Reading a nanobody interface with a mycobacterial DUF222 protein

The starting design is a 126-residue nanobody that sits against a mostly helical surface of a DUF222 domain-containing protein from Mycobacterium. The target sequence may be just one domain of that protein.

Target: MEQLLKRVEKGSQVRGSDDDRVLEELKLHRDATPEGDLRSALAWLCNAQSRITSSPTTAHSREVLLAAYEVKRILATAGGTRR

Starting nanobody: QVQLQESGGGLVQAGGSLRLSCAASGNISSIDAMGWYRQAPGKERELVASIFTAGYIRYADSVKGRFTISRDNAKNTVYLQMNSLKPEDTAVYYCAAFDIDLYEGVTFGGVEYLYWGQGTQVTVSS

Predicted starting complex, target first:
């Protein structure tokens, strides 16, 4: 997951054919995730990534980064108790 | 710069309701999300609810079904409707705003890159 999110963030700087592969990997993670906050955030990220592959605009790129950030926030909370 | 002004805190009996408001001013066109955090004495600050301009909403598990976040885009104001309040909801509630352009890298929690209000006290008596 962490390496995949880094590819999402890097893709916001460089558009290319990797965007379709990133989307397919994100869908696999979403489908493997139990219902809850993480699955909902991954669904949002999949939807945002899908829009960028068909229509790469600044607004769509920004939404991908926001959804990726939300996934990271949830993972940080679920990864354990941190002070 | 962005300034956040909370209002609506106070003392309420358990089972009661409060509505918090947070008005944003300044360079508000850059705000991507707004939300509410809370901190009880001796505890870490925790997310209560957040709302993104794209419409994505998240709630803490402890408040789902009782709290509702909403946004008035025309006023750049977010609201937290808090129903069925419990003593464990007692905390200082902070409004926060997120601008991803201020984000310098990936960090867990993300709190150091948020704009913060001064906080409003909510006290729920048993």
């Amino acid at each position: 997951m962490e390496q995949l999110l880094k590819r999402v963030e890097k893709g916001s700087q460089v558009r290319g054919s990797d965007d379709d592969r990133v989307l397919e990997e994100l869908k696999l993670h979403r489908d493997a995730t139990p219902e809850g906050d993480l699955r909902s955030a991954l669904a949002w990220l999949c939807n945002a990534q899908s829009r960028i592959t068909s229509s790469p605009t600044t607004a769509h790129s920004r939404e991908v980064l926001l959804a990726a950030y939300e996934v990271k926030r949830i993972l940080a909370t679920a990864g354990g108790t941190r002070r | 710069q962005v300034q956040l002004q909370e209002s609506g805190g106070g003392l309420v009996q358990a089972g009661g309701s409060l509505r918090l408001s947070c008005a944003a001013s300044g360079n508000i066109s850059s705000i991507d999300a707004m939300g509410w955090y809370r901190q009880a004495p001796g505890k870490e600050r925790e997310l209560v609810a957040s709302i993104f301009t794209a419409g994505y909403i998240r709630y803490a598990d402890s408040v789902k079904g009782r709290f509702t976040i909403s946004r008035d885009n025309a006023k750049n104001t977010v609201y937290l409707q808090m129903n069925s309040l419990k003593p464990e909801d007692t905390a200082v509630y902070y409004c926060a705003a997120f601008d991803i352009d201020l984000y310098e890298g990936v960090t867990f929690g993300g709190v150091e890159y948020l704009y913060w209000g001064q906080g409003t006290q909510v006290t729920v008596s048993s």

Numbering runs sequentially along each chain, without an antibody scheme. The binder's CDR2 loop lies over target D37, A41, W44 and E70, while CDR3 covers target R62, L65, L66 and Y69. CDR1 also reaches target R62, and the framework meets target D37 and R73. All structures and binding effects here are predictions, and none has been measured. Each step mutates the working design, the best nanobody so far, and is compared with it.

Problem: Binder Y103, in CDR3, rests against target Y69. What does Y103K do?

Solution: Predicted affinity stays about level, and the mutation is set aside. The lysine finds no steady partner, which suggests that the tyrosine's contact contributes little.

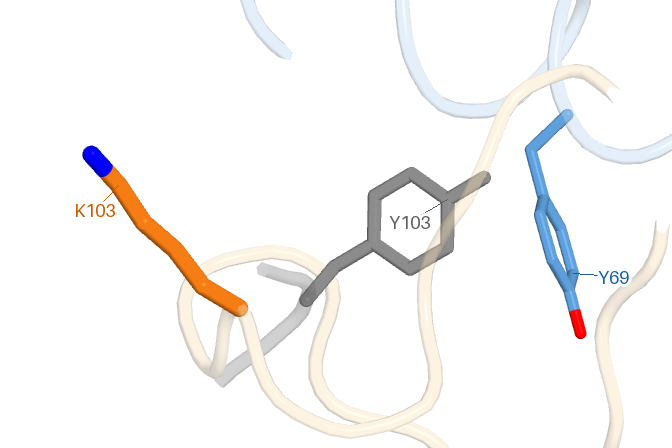
Y103K near target Y69, with the old side chain gray, the new one orange and target residues blue. Dashes in these pictures mark polar contacts in a single prediction; the description keeps to bonds found in a majority of the models.

Problem: In CDR3, I100 packs against target R62, L65 and L66. How does I100M compare?

Solution: The modelled interaction is essentially unchanged, so isoleucine stays. Methionine keeps those partners and also reaches target Y69. This patch seems to accept more than one shape of sizeable nonpolar side chain.

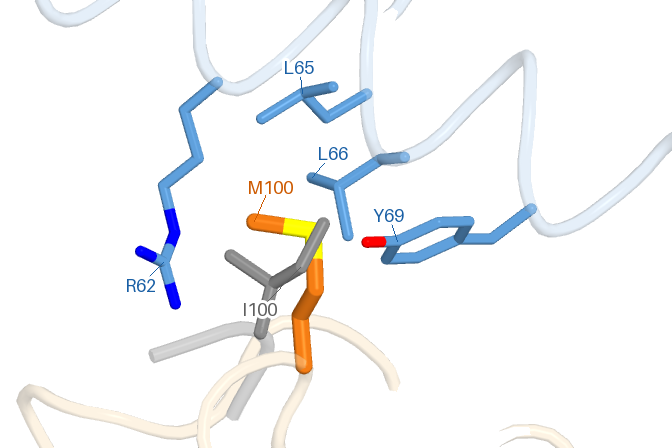
I100M with target R62, L65, L66 and Y69.

Problem: Also in CDR3, F98 lies against target L66 and Y69, while T107 has no steady contact. What follows from F98L+T107Y?

Solution: Predicted affinity rises, and this becomes the working design. L98 keeps only target Y69, and Y107 packs on target K72. Binder F108 leaves target A76, but binder F52 gains Y69, and binder L47 and S50 engage target R73. A smaller residue at 98 may let the surfaces settle together while the new ring adds packing, though neither mutation is tested alone.

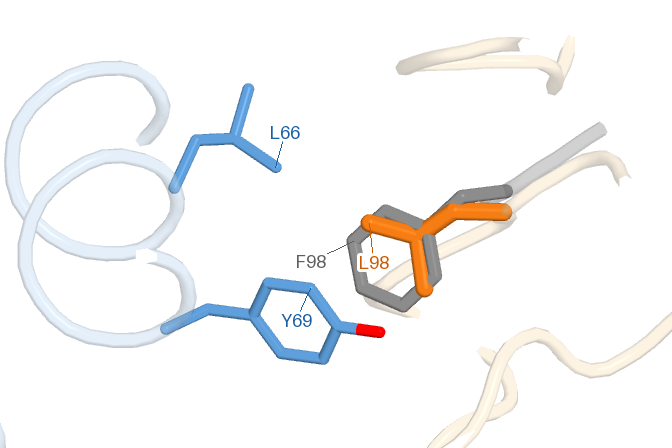
F98L with target L66 and Y69.

Problem: D32, in CDR1, forms a salt bridge with target R62 and touches L66. Y56, in CDR2, packs on target S40, A41, W44 and E70 and hydrogen-bonds to the A41 backbone. What about D32E+Y56R?

Solution: The modelled interaction gets much weaker, and no reliable pose emerges. Glutamate keeps the charge but lengthens the side chain, while arginine gives up an aromatic ring. Either could spoil the fit.

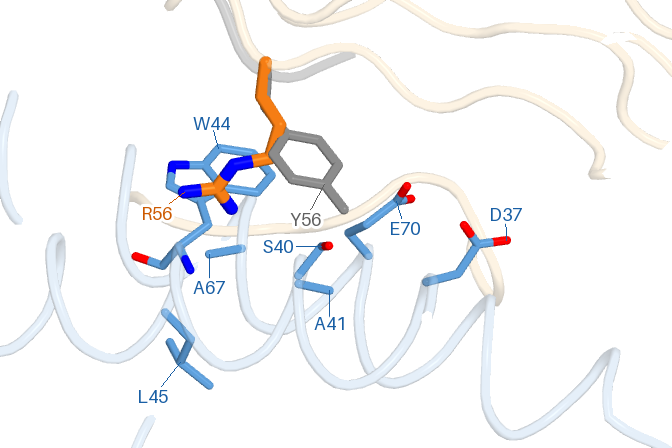
Y56R, overlaid on the earlier pose, near target S40, A41, W44 and E70.

Problem: With D32 paired to target R62 and CDR3's L98 against target Y69, how does D32E+L98F fare?

Solution: Predicted affinity falls sharply, and the binder cannot be placed with confidence. The starting design accommodates F98, so suspicion leans toward D32E, whose extra carbon may misplace the charge. A poor match between F98 and the newer Y107 is also possible.

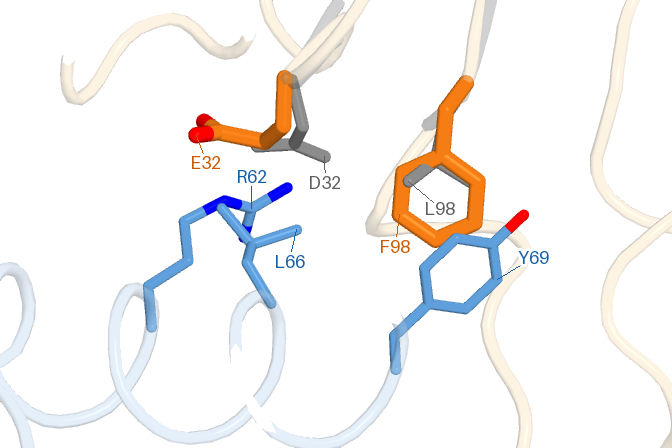
D32E+L98F, overlaid on the earlier pose, with target R62, L66 and Y69.

Problem: R58, in CDR2, makes salt bridges with target D37 and E70 and packs on I74, close to the like-charged R73. I100 touches target R62, L65, L66 and Y69. What is the effect of R58D+I100M?

Solution: A steep drop in predicted affinity leaves no trustworthy pose. Since I100M was neutral earlier, the likelier cause is R58D, which would put a negative charge between two acidic target residues.

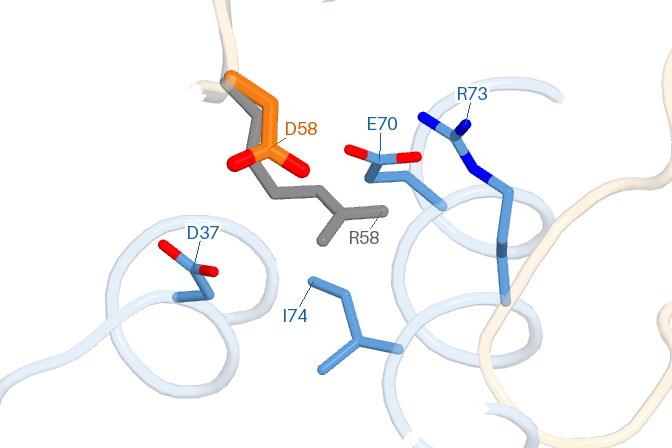
R58D, overlaid on the earlier pose, with target D37, E70, R73 and I74.

Problem: R58 bridges target D37 and E70, and CDR3's D101 pairs with target R62. What happens with R58G+D101T?

Solution: The modelled interaction weakens greatly, and the binder's position is uncertain. Both mutations remove a charge that complements the target, a plausible cause, but their shares cannot be separated.

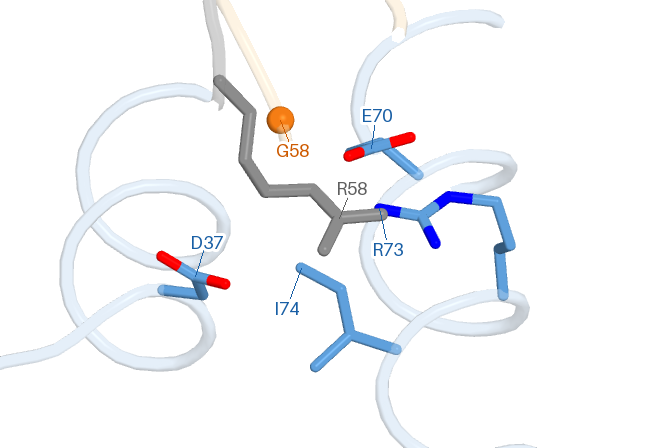
R58G with target D37, E70, R73 and I74.

Problem: Y56 lies against target S40, A41, W44 and E70, while Y113, in CDR3, hydrogen-bonds to target R73. What does Y56D+Y113R bring?

Solution: Predicted affinity falls a long way, with no dependable pose. Each mutation probably trades a ring for repulsion, placing aspartate near target E70 and arginine near target R73. The working design is still the one with F98L+T107Y.

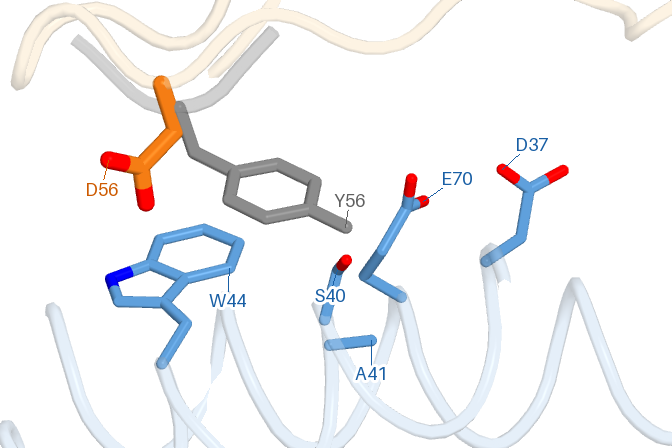
Y56D, overlaid on the earlier pose, near target D37, A41, W44 and E70.

Problem: F52, in CDR2, packs against target W44, L66, Y69 and E70. How does F52Y change things?

Solution: The modelled interaction gets stronger, and the mutation is carried forward. Y52 still packs on target W44, L66 and E70 and now hydrogen-bonds to E70. Its contact with Y69 lapses, as does that of binder L47 with target R73. The hydroxyl likely helps by giving the carboxylate a partner while the ring continues to cover nonpolar surface.

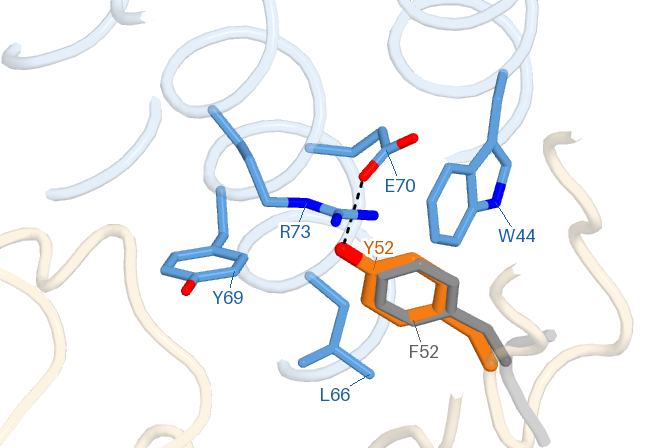
F52Y with target W44, L66, Y69, E70 and R73.

Problem: R58 holds target D37 and E70, whereas V106, in CDR3, only grazes target Q13. What comes of R58N+V106L?

Solution: Predicted affinity is much lower, and the pose shifts. N58 hardly reaches the acidic pair, and binder Y37 and S50 lose their hydrogen bonds to target R73. L106 gains packing on target E9 and a backbone hydrogen bond to K72, and binder L47 regains R73. The poor showing of every replacement at 58 suggests a need for a long, positive side chain, although each came with a second mutation.

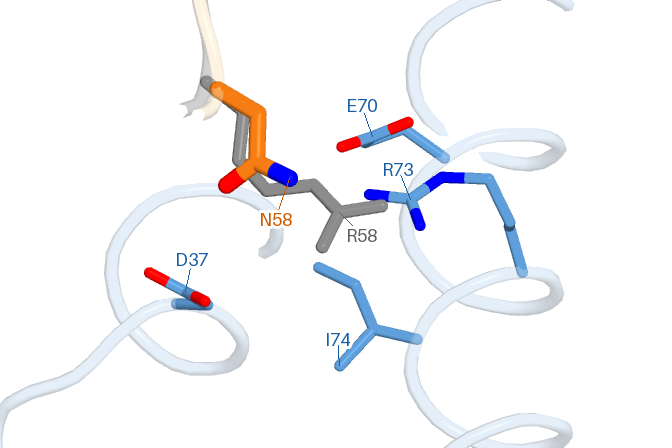
R58N with target D37, E70, R73 and I74.

Problem: G110, in CDR3, brushes target Y69. What does G110K do?

Solution: Predicted affinity hardly moves, and glycine is retained. The lysine has no lasting target contact and probably points into solvent.

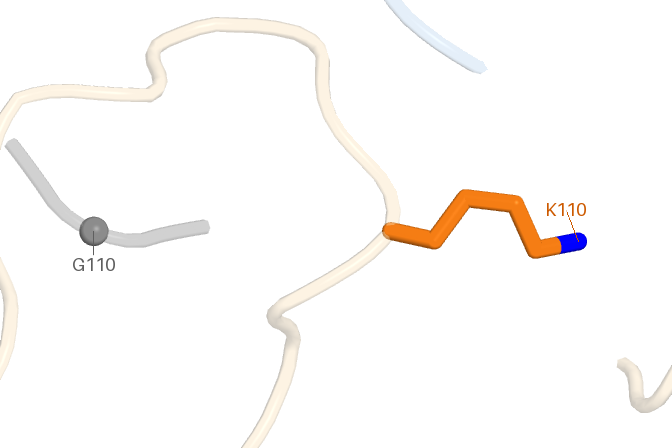
G110K, with the old binder overlaid on the new pose and no target residue close enough to draw.

Problem: In CDR3, I100 now packs on target L65, L66 and Y69, and Y113 makes only glancing contact with Y69. How does I100L+Y113F perform?

Solution: Predicted affinity rises, and both mutations join the working design. L100 keeps the same partners, while F113 packs on target Y69 and R73. Binder Y56 gains a hydrogen bond to target S40, and binder V106 gains packing on target A68 and a backbone hydrogen bond to E9. The pair may seat the loop more snugly, but neither can be credited alone.

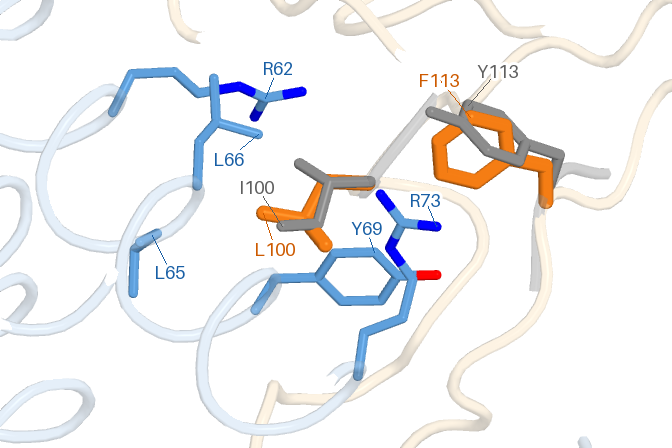
I100L+Y113F with target R62, L65, L66, Y69 and R73.

Problem: D32 pairs with target R62 and touches L66, and F113 rests on target Y69 and R73. What results from D32A+F113W?

Solution: The modelled interaction becomes far weaker, and the binder adopts a different pose. A32 merely skims target E63, and W113 has no stable contact. The missing salt bridge, the bulkier ring or both could be responsible.

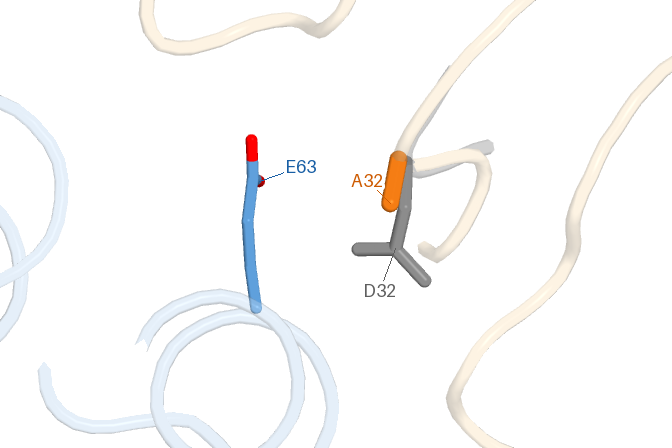
D32A near target E63, with the old binder overlaid on the new pose.

Problem: E112, in CDR3, hydrogen-bonds through its backbone to target Y69. What is the outcome of E112R?

Solution: Predicted affinity falls heavily, and no convincing pose remains. The backbone contact does not explain this, since arginine could make it too. Reversing the charge may be unfavorable near this arginine-rich part of the target, or it may disturb the loop.

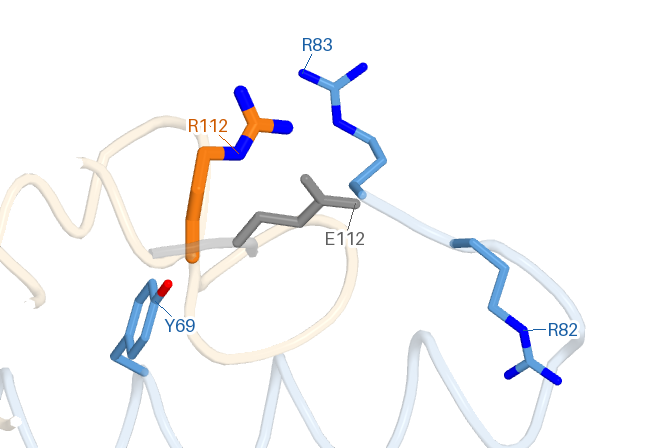
E112R, overlaid on the earlier pose, with target Y69, R82 and R83.

Problem: L100 spans target L65, L66 and Y69. How does L100V compare?

Solution: The modelled interaction gets weaker, so leucine stays. V100 reaches only target L66. Binder V111 picks up target Y69, but the contacts that Y56 and V106 gained with I100L+Y113F disappear. Valine appears too short for a patch that isoleucine, methionine and leucine can all cover.

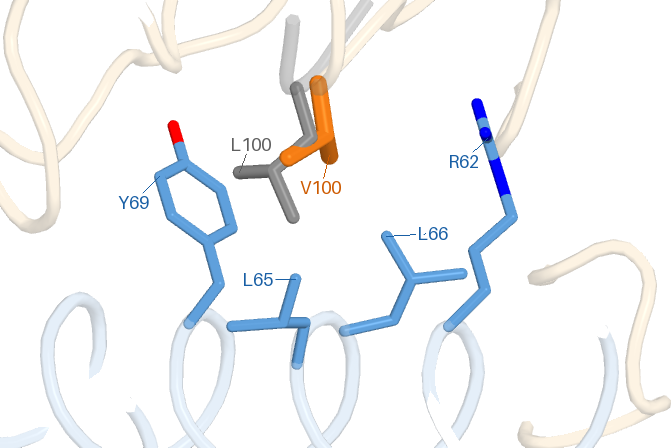
L100V with target R62, L65, L66 and Y69.

Problem: Y56 packs on target S40, A41, W44 and E70, with hydrogen bonds to S40 and the A41 backbone. What does Y56N do?

Solution: The fall in predicted affinity is large. N56 touches only target W44, and binder V106 loses its hold on target E9, A68 and K72. This single mutation shows that the tyrosine matters in the model, probably because its ring supplies both packing and the reach for the hydroxyl to bond.

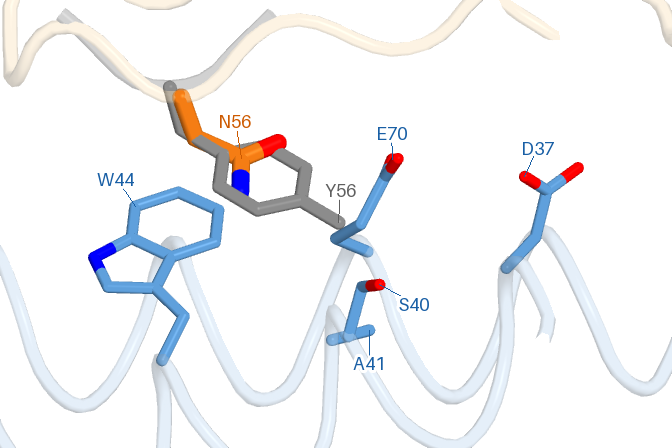
Y56N with target D37, S40, A41, W44 and E70.

Problem: Y52 and Y56 both lie against target W44 and E70, and Y52 also touches L66 and hydrogen-bonds to E70. What follows from Y52R+Y56R?

Solution: The modelled interaction is far weaker and has no well-defined pose. Arginines could in principle pair with target E70, but they seem poor substitutes for rings on this partly nonpolar surface, and they would crowd positive charge beside binder R58.

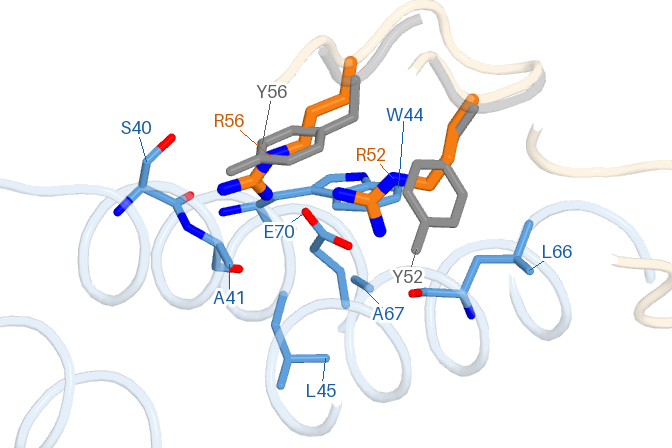
Y52R+Y56R, overlaid on the earlier pose, near target A41, W44, L66 and E70.

Problem: V111, in CDR3, packs on target K72, R73 and A76 and makes a backbone hydrogen bond to Y69. What about V111L?

Solution: Predicted affinity falls markedly, and the mutation is dropped. L111 packs on target Y69 instead, with its backbone bonding to R73. Binder L100 gains target R62, but binder Y37 and S50 lose their hydrogen bonds to R73, and Y56 loses its bond to target S40. Leucine is probably too large for valine's niche and displaces the loop.

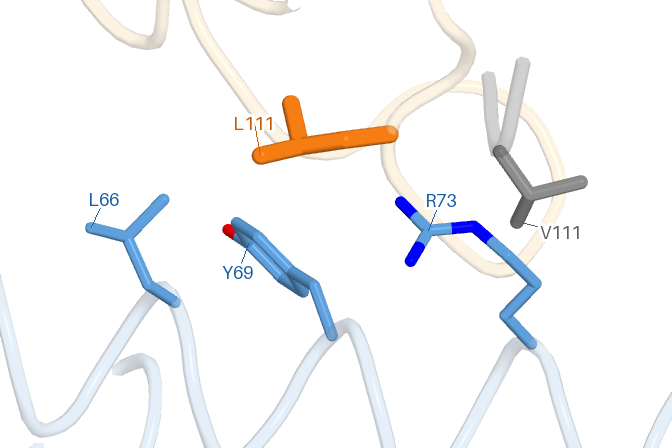
V111L near target L66, Y69 and R73, with the old binder overlaid on the new pose.

The best design overall carries F52Y+F98L+I100L+T107Y+Y113F. Its predicted affinity is far above that of the start, and its interface is modelled with confidence.

Final nanobody: QVQLQESGGGLVQAGGSLRLSCAASGNISSIDAMGWYRQAPGKERELVASIYTAGYIRYADSVKGRFTISRDNAKNTVYLQMNSLKPEDTAVYYCAALDLDLYEGVYFGGVEFLYWGQGTQVTVSS

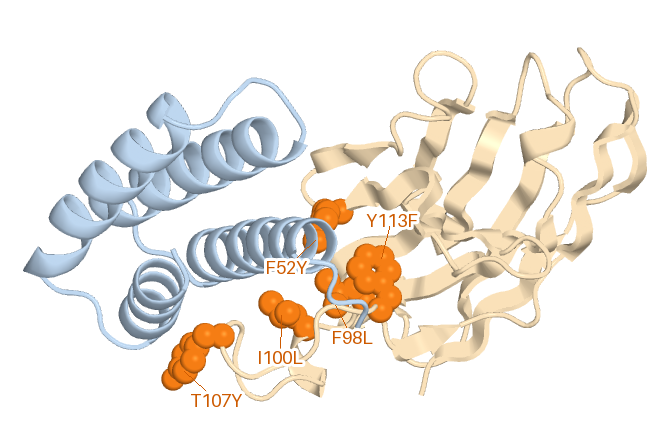
The final complex, with the target pale blue, the binder pale orange and side chains that differ from the start as orange spheres.

For this target, the predictions favor tyrosines at binder positions 52 and 56, covering target W44 and hydrogen-bonding to E70 and S40 respectively. They favor keeping binder R58 between target D37 and E70, and binder D32 and D101 beside target R62, though these charges were only changed alongside other mutations. Around target L65, L66, Y69 and R73, the preferred side chains are nonpolar and closely sized: leucine at binder 98 and 100, valine at 111 and phenylalanine at 113. Binder Y107, which ends up against target K6, belongs to the favored combination, while lysine at 103 or 110 makes little difference.

The predictions argue against replacing the CDR2 rings with charged or small polar residues, removing complementary charges, reversing the charge at 112, shortening 100 or enlarging 111.